# Substitutions in a nanobody against a bacterial nitroreductase domain-containing protein

Target, a bacterial nitroreductase domain-containing protein: MARSKEADVARLYHLQSSHVRSRPLEPPFDADLQPIRFRTYVGSTRTPLPGRDFAIDAPLGAVLEQRRSHREFALRPMPIETLGRLLHASYGVRGTRNVEGVWSCDRPAPSAGARYPLEIYVATQAVEGVPDGLHHYDPRAHELELRREGLAHATLVDLTLGQDMILNSNVVVVITAVPFRTMWKYGQRGYRFLWLDAGHVGQNLYLVATAMGLGPVGIGGFYDEELKAFLALPAEEDTMYVVCIGQPAPAEGRKGP

Starting nanobody, numbered sequentially along the chain: QVKLQESGGGLVQPGESLTLSCAVSVRTLKYYALGWYRQAPGKQREMVASISYNDDTKYLDSVKGRFTVSRDNTKNTVKLQMNSLKPEDTAIYYCNAELLFSEGNADYWGQGTQVTVSS

Modelled complex:
Amino acid sequence: MARSKEADVARLYHLQSSHVRSRPLEPPFDADLQPIRFRTYVGSTRTPLPGRDFAIDAPLGAVLEQRRSHREFALRPMPIETLGRLLHASYGVRGTRNVEGVWSCDRPAPSAGARYPLEIYVATQAVEGVPDGLHHYDPRAHELELRREGLAHATLVDLTLGQDMILNSNVVVVITAVPFRTMWKYGQRGYRFLWLDAGHVGQNLYLVATAMGLGPVGIGGFYDEELKAFLALPAEEDTMYVVCIGQPAPAEGRKGP
Amino acid sequence: QVKLQESGGGLVQPGESLTLSCAVSVRTLKYYALGWYRQAPGKQREMVASISYNDDTKYLDSVKGRFTVSRDNTKNTVKLQMNSLKPEDTAIYYCNAELLFSEGNADYWGQGTQVTVSS
């Protein structure tokens, strides 16, 4: 395989992170080396979110049939409750427990070893009661922590390789991971689990948004290090995936090709 | 929203030249793969020329050597230079832009411009 160095890196990672009978399984690192389980930003402006206790009452089969990527948005005010429901149902904390000295949480996405390595950031535009800007989601408090004041959407278009539909969206969800939350236990194999975790949350966002009449689209291309810098992420936290959510354009949008 | 607007079509004699232009209303054109398609009456739409975001080009065999696609990322335009036109080049020509790295198909189309080469 002599195509490009990127292809060689992907193949090498696949082979070296594969389990084979001739190699012992990697032992976990010392549990005392685990990173913090939840990111917090002390001193930030906080916005409490409603919608923690609501049920999304939509037939699953209909939601799965209707789910698709949307790129035509009409920018209208979004109720804060809609954002609250979206975040809680997609990656909220439903409970925490301590089992034999190990803290874990109950969240609506599966995660290897219940490690839950992800963090959620949202850029908001025209969400009622939420300042336009970049926020971190605190799932335990069900609150937003303001990270950057001022509309971020144009910068996010540039950072996502030109995804212009962002300009008319209410919410851009940036999913990050703290890799060692998972990899302390699973070694190199654990990096695969980060992508799976992000995918689970991405699909939750699609299904929940669709059930609420919103239009989601996943975005897999972005300048990783520039987006990390724009989010001001700590060195150990990396970008994984982006989901853009807006309100589908009205009937006149259906006249286009 | 992404919008494409073609111009430069018209009626010409065989052997003459036309330049089609497409204005693409995007924030940054370099992220798009661009192309020209055509559709003659009663026929399927076919790719005529494409230019990738790294300037690699592809052409329909019947237009190679006669047509040239180019892009100007500062003016947000893509052009099709059509030389040595033949009656079989008569069609509506459509500009196309494709954005990569988001889920699903992100194709955008213009309204088309008529090119007629008299027989």

Every structure and binding outcome here comes from computed prediction, not measurement.

## Tyr31 to Phe and Glu103 to Asp

These substitutions were predicted to make the nanobody a looser binder than the starting design, which remained the current lead. In CDR1, Phe31 still lay against the target's Leu161, Gly162 and Tyr223, but lacked the hydroxyl that had hydrogen-bonded to Tyr223. In CDR3, the shorter Asp103 kept the glutamate's contacts, including a hydrogen bond to the target's Tyr241. The missing hydroxyl was a plausible cause, though neither change was tested alone.

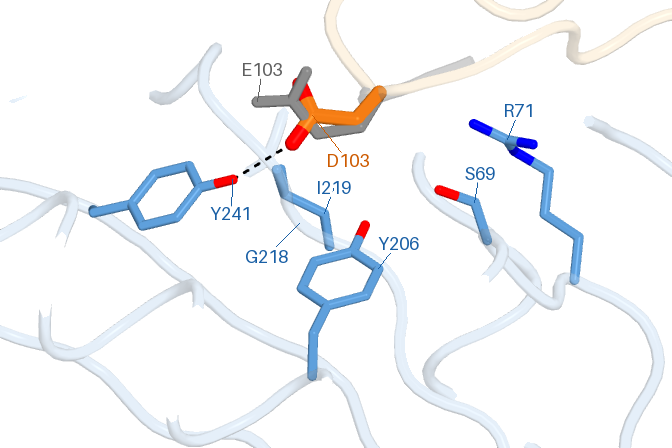
Glu103 to Asp, with the old side chain gray, the new one orange, and target residues including Ser69, Arg71, Gly218 and Tyr241 blue. These views use one predicted model apiece and draw its polar contacts as dashes; the description keeps to bonds found in a majority of the models.

## Val26 to Tyr and Ser102 to Asn

For this binder, the pair greatly hindered predicted binding. Val26 in CDR1 had rested against the target's Asp164, while Ser102 in CDR3 had hydrogen-bonded to the target's Arg71 and Gln163 and touched Ile219. Both replacements were larger and may have crowded their sites, but the candidate gave no reliable pose in which to check.

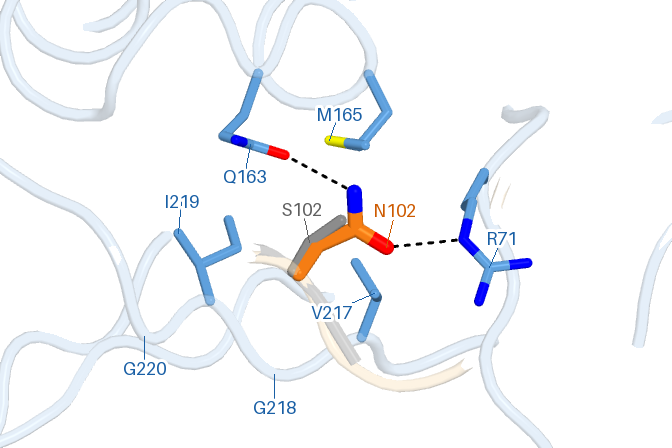
Ser102 to Asn, near the target's Arg71, Gln163 and Ile219.

## Val26 to Arg and Tyr31 to Gln

Placed in the current lead, these substitutions shifted predicted binding sharply for the worse. The candidate could not be positioned confidently on the target. Arginine might have been expected to suit the target's acidic Asp164, but any such benefit was not evident. Glutamine offered hydrogen bonding without the ring that Tyr31 had laid against the target's Leu161 and Tyr223. Either change could have been responsible.

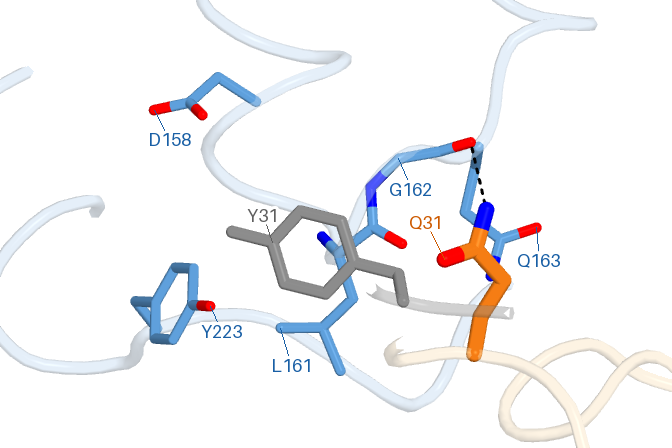
Tyr31 to Gln, near the target's Leu161, Gly162 and Tyr223.

## Leu99 to Phe

When it came to Leu99 to Phe, predicted binding got much worse. This CDR3 leucine had nestled against Gly162 and Gln163 in a target loop, and its replacement left no dependable model of the complex. Since phenylalanine is also hydrophobic, the result suggested that shape mattered here: a rigid ring may not fit where a branched aliphatic chain did.

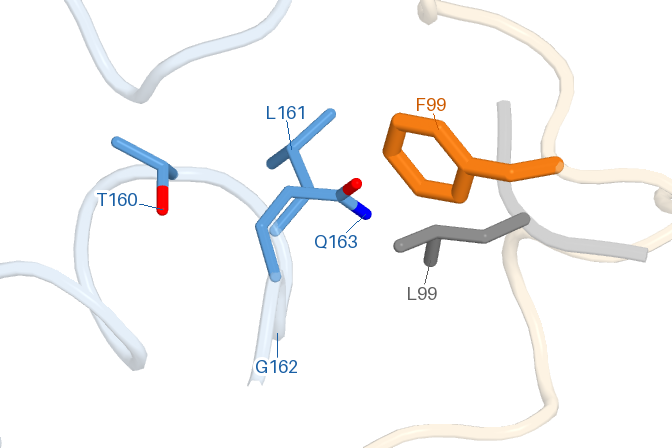
Leu99 to Phe, beside target residues Thr160 through Gln163.

## Phe101 to Tyr

Phe101 to Tyr rendered the binder neither more nor less potent in the prediction, and was not carried forward. Tyr101 in CDR3 preserved the packing against the target's Leu161 and Gly221 and the main-chain hydrogen bonds with Gly220 and Gly221. Its hydroxyl found no partner, and the neighboring Ser102 lost touch with the target's Ile219. Either aromatic ring appeared to serve.

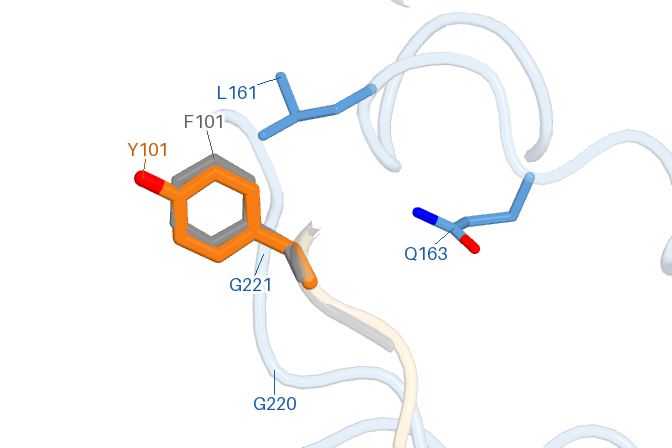
Phe101 to Tyr, with the target's Leu161, Gln163, Gly220 and Gly221.

## Thr28 to Lys and Tyr32 to Lys

The effect of these CDR1 substitutions on predicted binding, judged against the current lead, was a large reduction. Thr28 had only grazed the target's Asp158, whereas Tyr32 had hydrogen-bonded to the target's Asp164 and the backbone of Gly162. No credible pose emerged, despite the added positive charge near these aspartates. Flexible lysine may have been a poor stand-in for a hydroxyl held on a ring, although the two changes could not be separated.

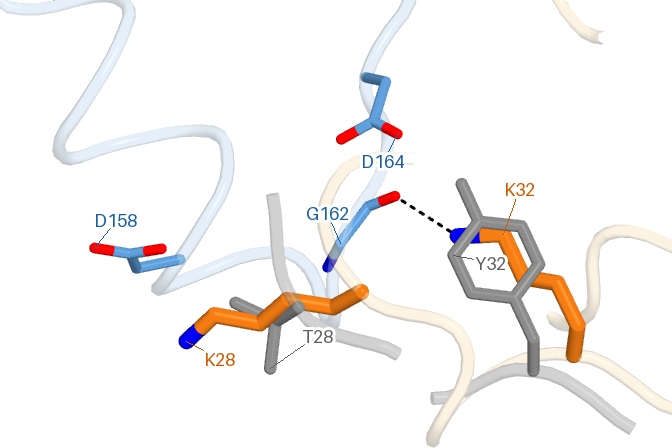
Tyr32 to Lys and Thr28 to Lys, near the target's Asp158, Gly162 and Asp164.

## Tyr31 to Ser and Ser102 to Pro

Together these likely made the nanobody a far looser binder than the current lead. Its placement on the target became uncertain. Serine at 31 retained a hydroxyl but lacked tyrosine's reach and packing surface. Proline at 102 removed a hydroxyl and constrained the backbone in a stretch of CDR3 that had bonded to the target through its main chain. Both were plausible liabilities.

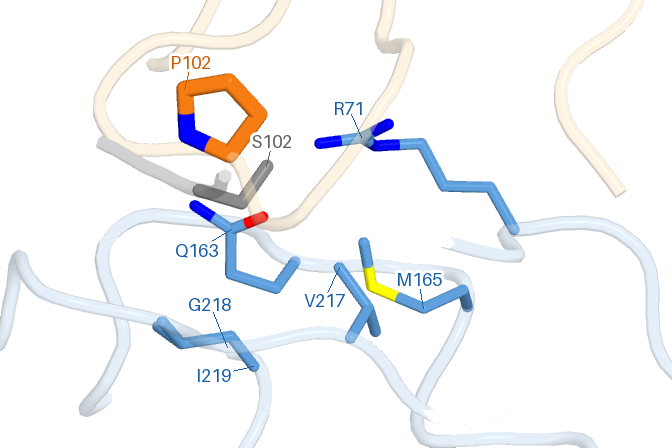
Ser102 to Pro, laid onto the earlier design's pose, near the target's Arg71, Gln163 and Ile219.

## Ser102 to Phe

For this binder, Ser102 to Phe severely hindered predicted binding. With no accompanying change, it showed that this position alone could cost the design a trustworthy pose. The serine had sat between the target's Arg71, Gln163 and Ile219, a largely polar spot that probably suited a small hydrogen-bonding side chain better than a bulky nonpolar ring.

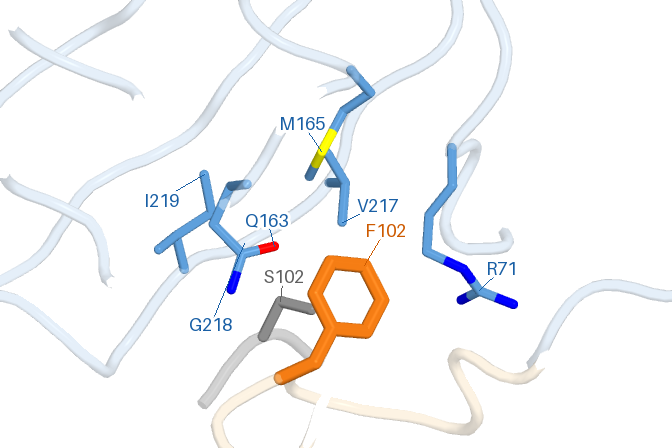
Ser102 to Phe, among the target's Arg71, Gln163, Met165 and Ile219.

## Tyr31 to Leu and Tyr32 to Phe

Introduced into the current lead, this pair shifted predicted binding strongly in the unfavorable direction. No bound arrangement was modelled with confidence. Both side chains remained able to pack, but neither had a hydroxyl to offer the target's Tyr223, Gly162 or Asp164. This suggested that hydrophobic bulk was not enough in this part of CDR1, without showing which tyrosine mattered more.

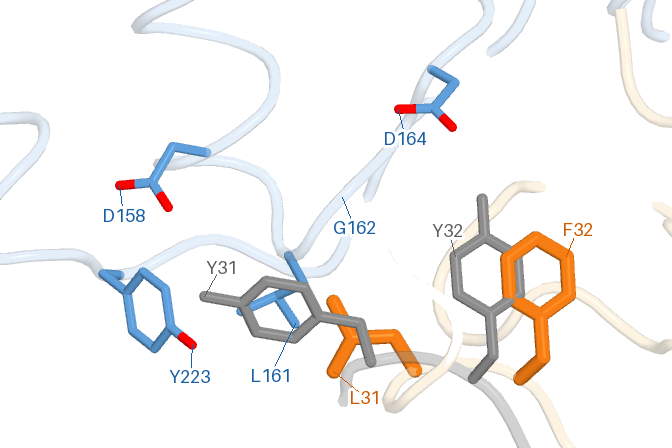
Tyr31 to Leu and Tyr32 to Phe, near the target's Leu161, Gly162, Asp164 and Tyr223.

## Gly104 to Glu

With Gly104 to Glu, predicted binding got better, and this candidate became the current lead. The CDR3 glycine had made only glancing contact with the target's Ser69 and Arg71. Glutamate formed a salt bridge with the target's Arg67 and hydrogen-bonded to both the side chain and backbone of Ser69. The framework's Trp109 also gained packing against the target's Gly256. The gain probably came from bringing a carboxylate to an arginine-rich loop where the binder had offered no side chain.

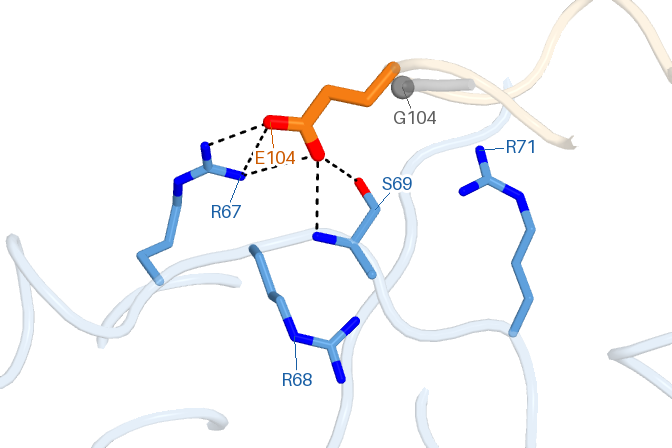
Gly104 to Glu, beside the target's Arg67, Arg68, Ser69 and Arg71.

## Asp107 to Gly

Asp107 to Gly rendered the binder less potent in the prediction, so the Glu104 design stayed the current lead. Neither residue at this CDR3 position touched the target consistently, and the binder's Glu104 even gained a backbone hydrogen bond to the target's Arg71. The contacts therefore did not explain the loss. Glycine may have made the loop too flexible.

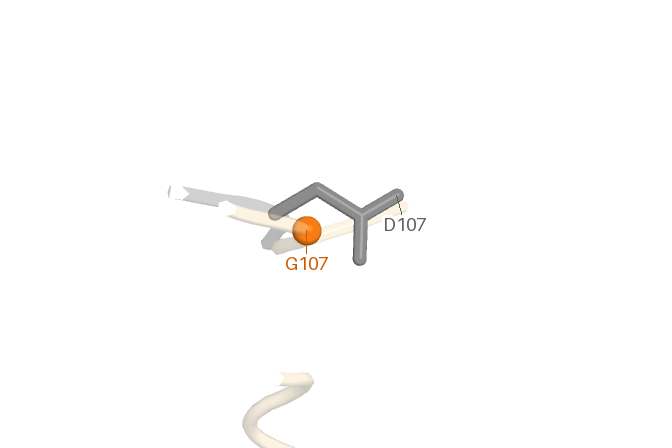
Asp107 to Gly, with no target residue close enough to be drawn.

## Leu100 to Ile and Ser102 to Gly

The effect of these CDR3 substitutions on modelled binding was a steep reduction from the current lead. The candidate had no convincing pose. Leu100 had bonded to the target's Gln163 through its backbone, which a beta-branched isoleucine might have disturbed. Glycine at 102 could not have crowded the site, so if it contributed, the loss of serine's hydroxyl or added flexibility was the likelier reason.

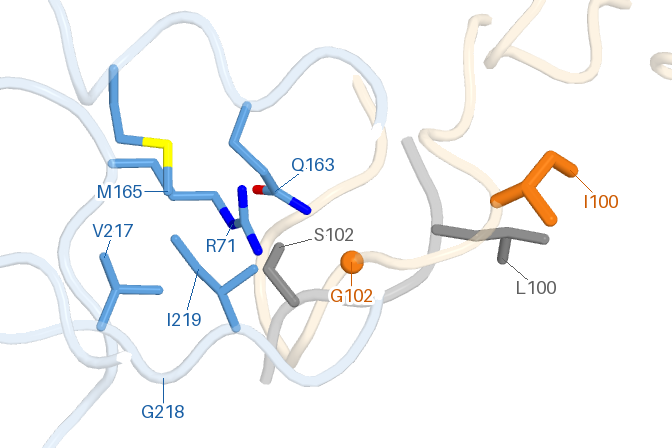
Ser102 to Gly and Leu100 to Ile, near the target's Arg71, Gln163 and Ile219.

## Glu103 to Asn

Glu103 to Asn likely made the binder neither tighter nor looser than the current lead, and was not kept. Asn103 retained hydrogen bonds to the target's Arg71, Gly218 and Tyr241 and added one to Tyr206, while giving up the backbone bond to Ser69 and the packing against Tyr241. The even trade suggested that this position did not need a negative charge.

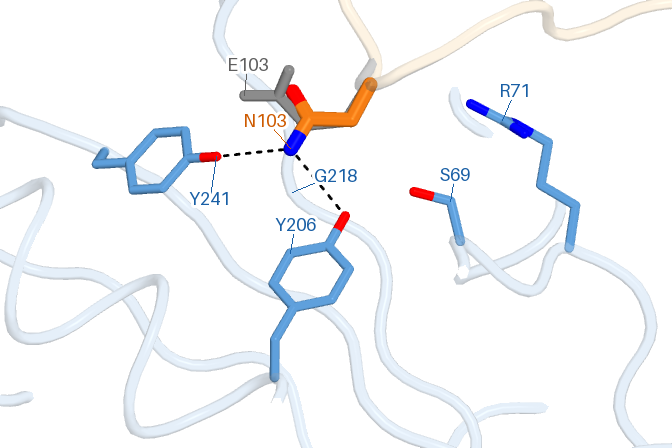
Glu103 to Asn, with the target's Ser69, Arg71, Tyr206, Gly218 and Tyr241.

## Glu103 to Phe and Tyr108 to Phe

For this binder, these CDR3 substitutions helped predicted binding, and both joined Glu104 in the current lead. Phe103 lost the hydrogen bond to the target's Tyr241 but still packed against it and Gly218, and kept its backbone bonds to Ser69, Arg71 and Gly218. Residue 108 stayed peripheral, brushing the target's Arg71 but no longer Met165.

Elsewhere, the binder's Arg27 gained packing against the target's Leu167, and Glu104 gained packing against Ser69 and a backbone bond to Arg71. The binder's Ser102 lost its contacts with the target's Gln163 and Ile219. A ring at 103 may have suited the space beside Tyr241 better than a carboxylate, but neither substitution could be credited alone.

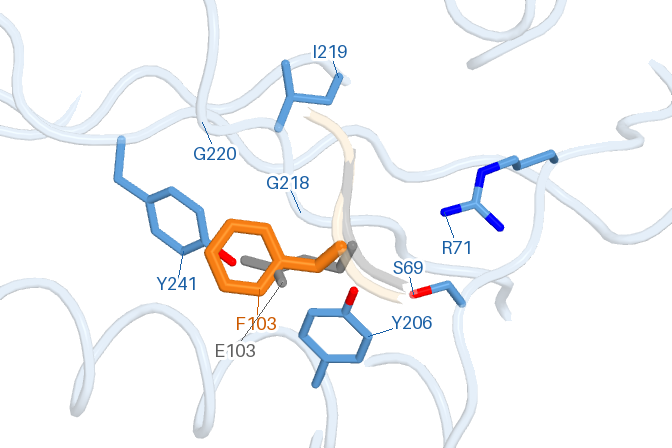
Glu103 to Phe, among the target's Ser69, Arg71, Tyr206, Gly218 and Tyr241.

## Leu99 to Arg

Placed in the current lead, Leu99 to Arg shifted predicted binding very unfavorably. Arg99 still touched the target's Gln163 but no longer Gly162. Although the binder's Ser102 regained contact with the target's Ile219, CDR1 lost ground: Arg27 gave up the target's Val157 and its salt bridge with Asp158, and Tyr31 stopped packing against Tyr223. As with phenylalanine, a larger side chain seemed to fit poorly here, in this case unsettling the neighboring loop.

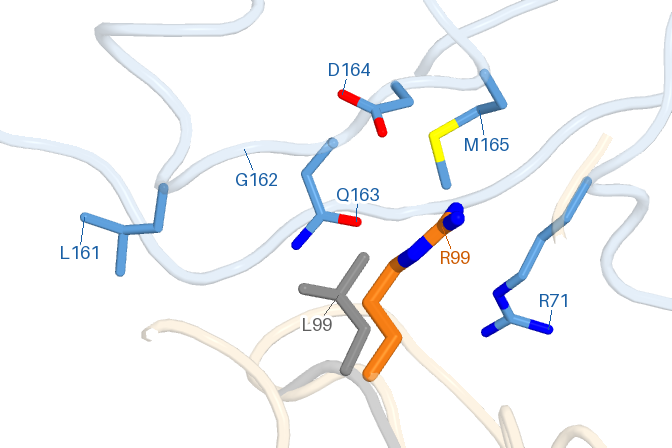
Leu99 to Arg, near the target's Arg71 and residues Leu161 through Met165.

## Arg27 to Ala

When it came to Arg27 to Ala, predicted binding got worse, and the current lead was retained. Alanine preserved this CDR1 position's backbone hydrogen bond to the target's Asp164, but lost the salt bridge with Asp158 and the packing against Val157 and Leu167. This helical patch apparently rewarded both arginine's charged tip and its long aliphatic stem.

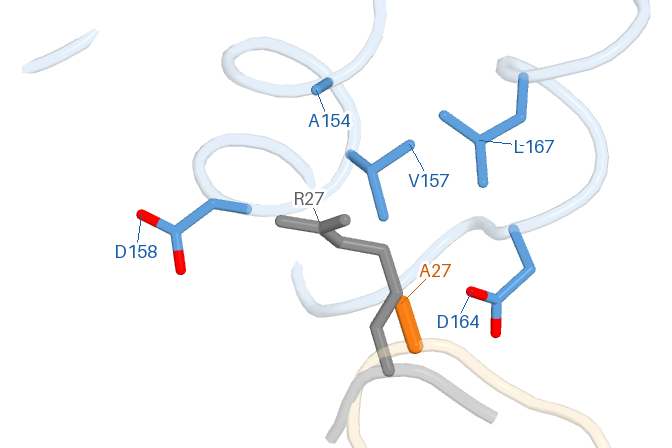
Arg27 to Ala, with the target's Val157, Asp158, Asp164 and Leu167.

## The resulting design

The best design overall carried Glu103 to Phe, Gly104 to Glu and Tyr108 to Phe. It was predicted to bind far better than the starting nanobody, with moderate confidence in the modelled interface. Framework contacts supplemented the loops: Gln1 bonded to the backbone of the target's Phe73, while Arg45 and Trp109 lay against the target's Pro257.

Final sequence: QVKLQESGGGLVQPGESLTLSCAVSVRTLKYYALGWYRQAPGKQREMVASISYNDDTKYLDSVKGRFTVSRDNTKNTVKLQMNSLKPEDTAIYYCNAELLFSFENADFWGQGTQVTVSS

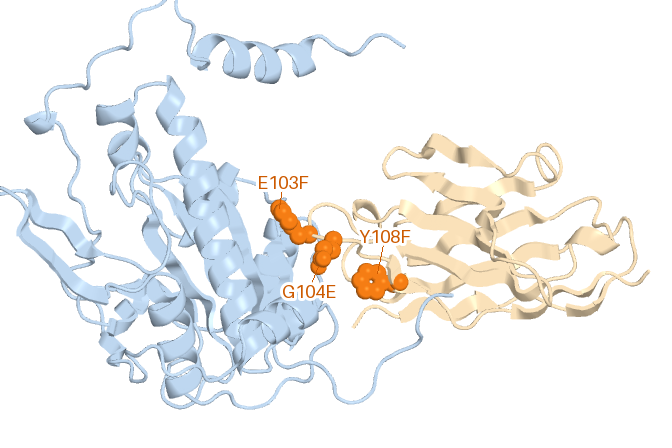
The whole final complex, with the target pale blue, the binder pale orange and the side chains that differ from the start as orange spheres.

## What this target wants from a binder

In CDR1, the predictions favored arginine at 27, facing the target's Asp158 and its hydrophobic neighbors. They also favored tyrosines at 31 and 32, whose hydroxyls reached the target's Tyr223, Gly162 and Asp164, although those positions, like Val26, were only changed in pairs.

In CDR3, they favored a run of main-chain hydrogen bonds to the target's Ser69, Arg71, Gln163, Gly218, Gly220 and Gly221. The preferred side chains were leucine at 99, an aromatic ring at 101, serine at 102 and glutamate at 104 to meet the target's Arg67. Position 103 was more permissive, accepting asparagine and, in the best design, phenylalanine alongside Phe108.

The predictions argued against enlarging Leu99, replacing Ser102, shortening Arg27 or stripping the CDR1 hydroxyls. They also disfavored glycine at 107, even though that position made no lasting contact with the target.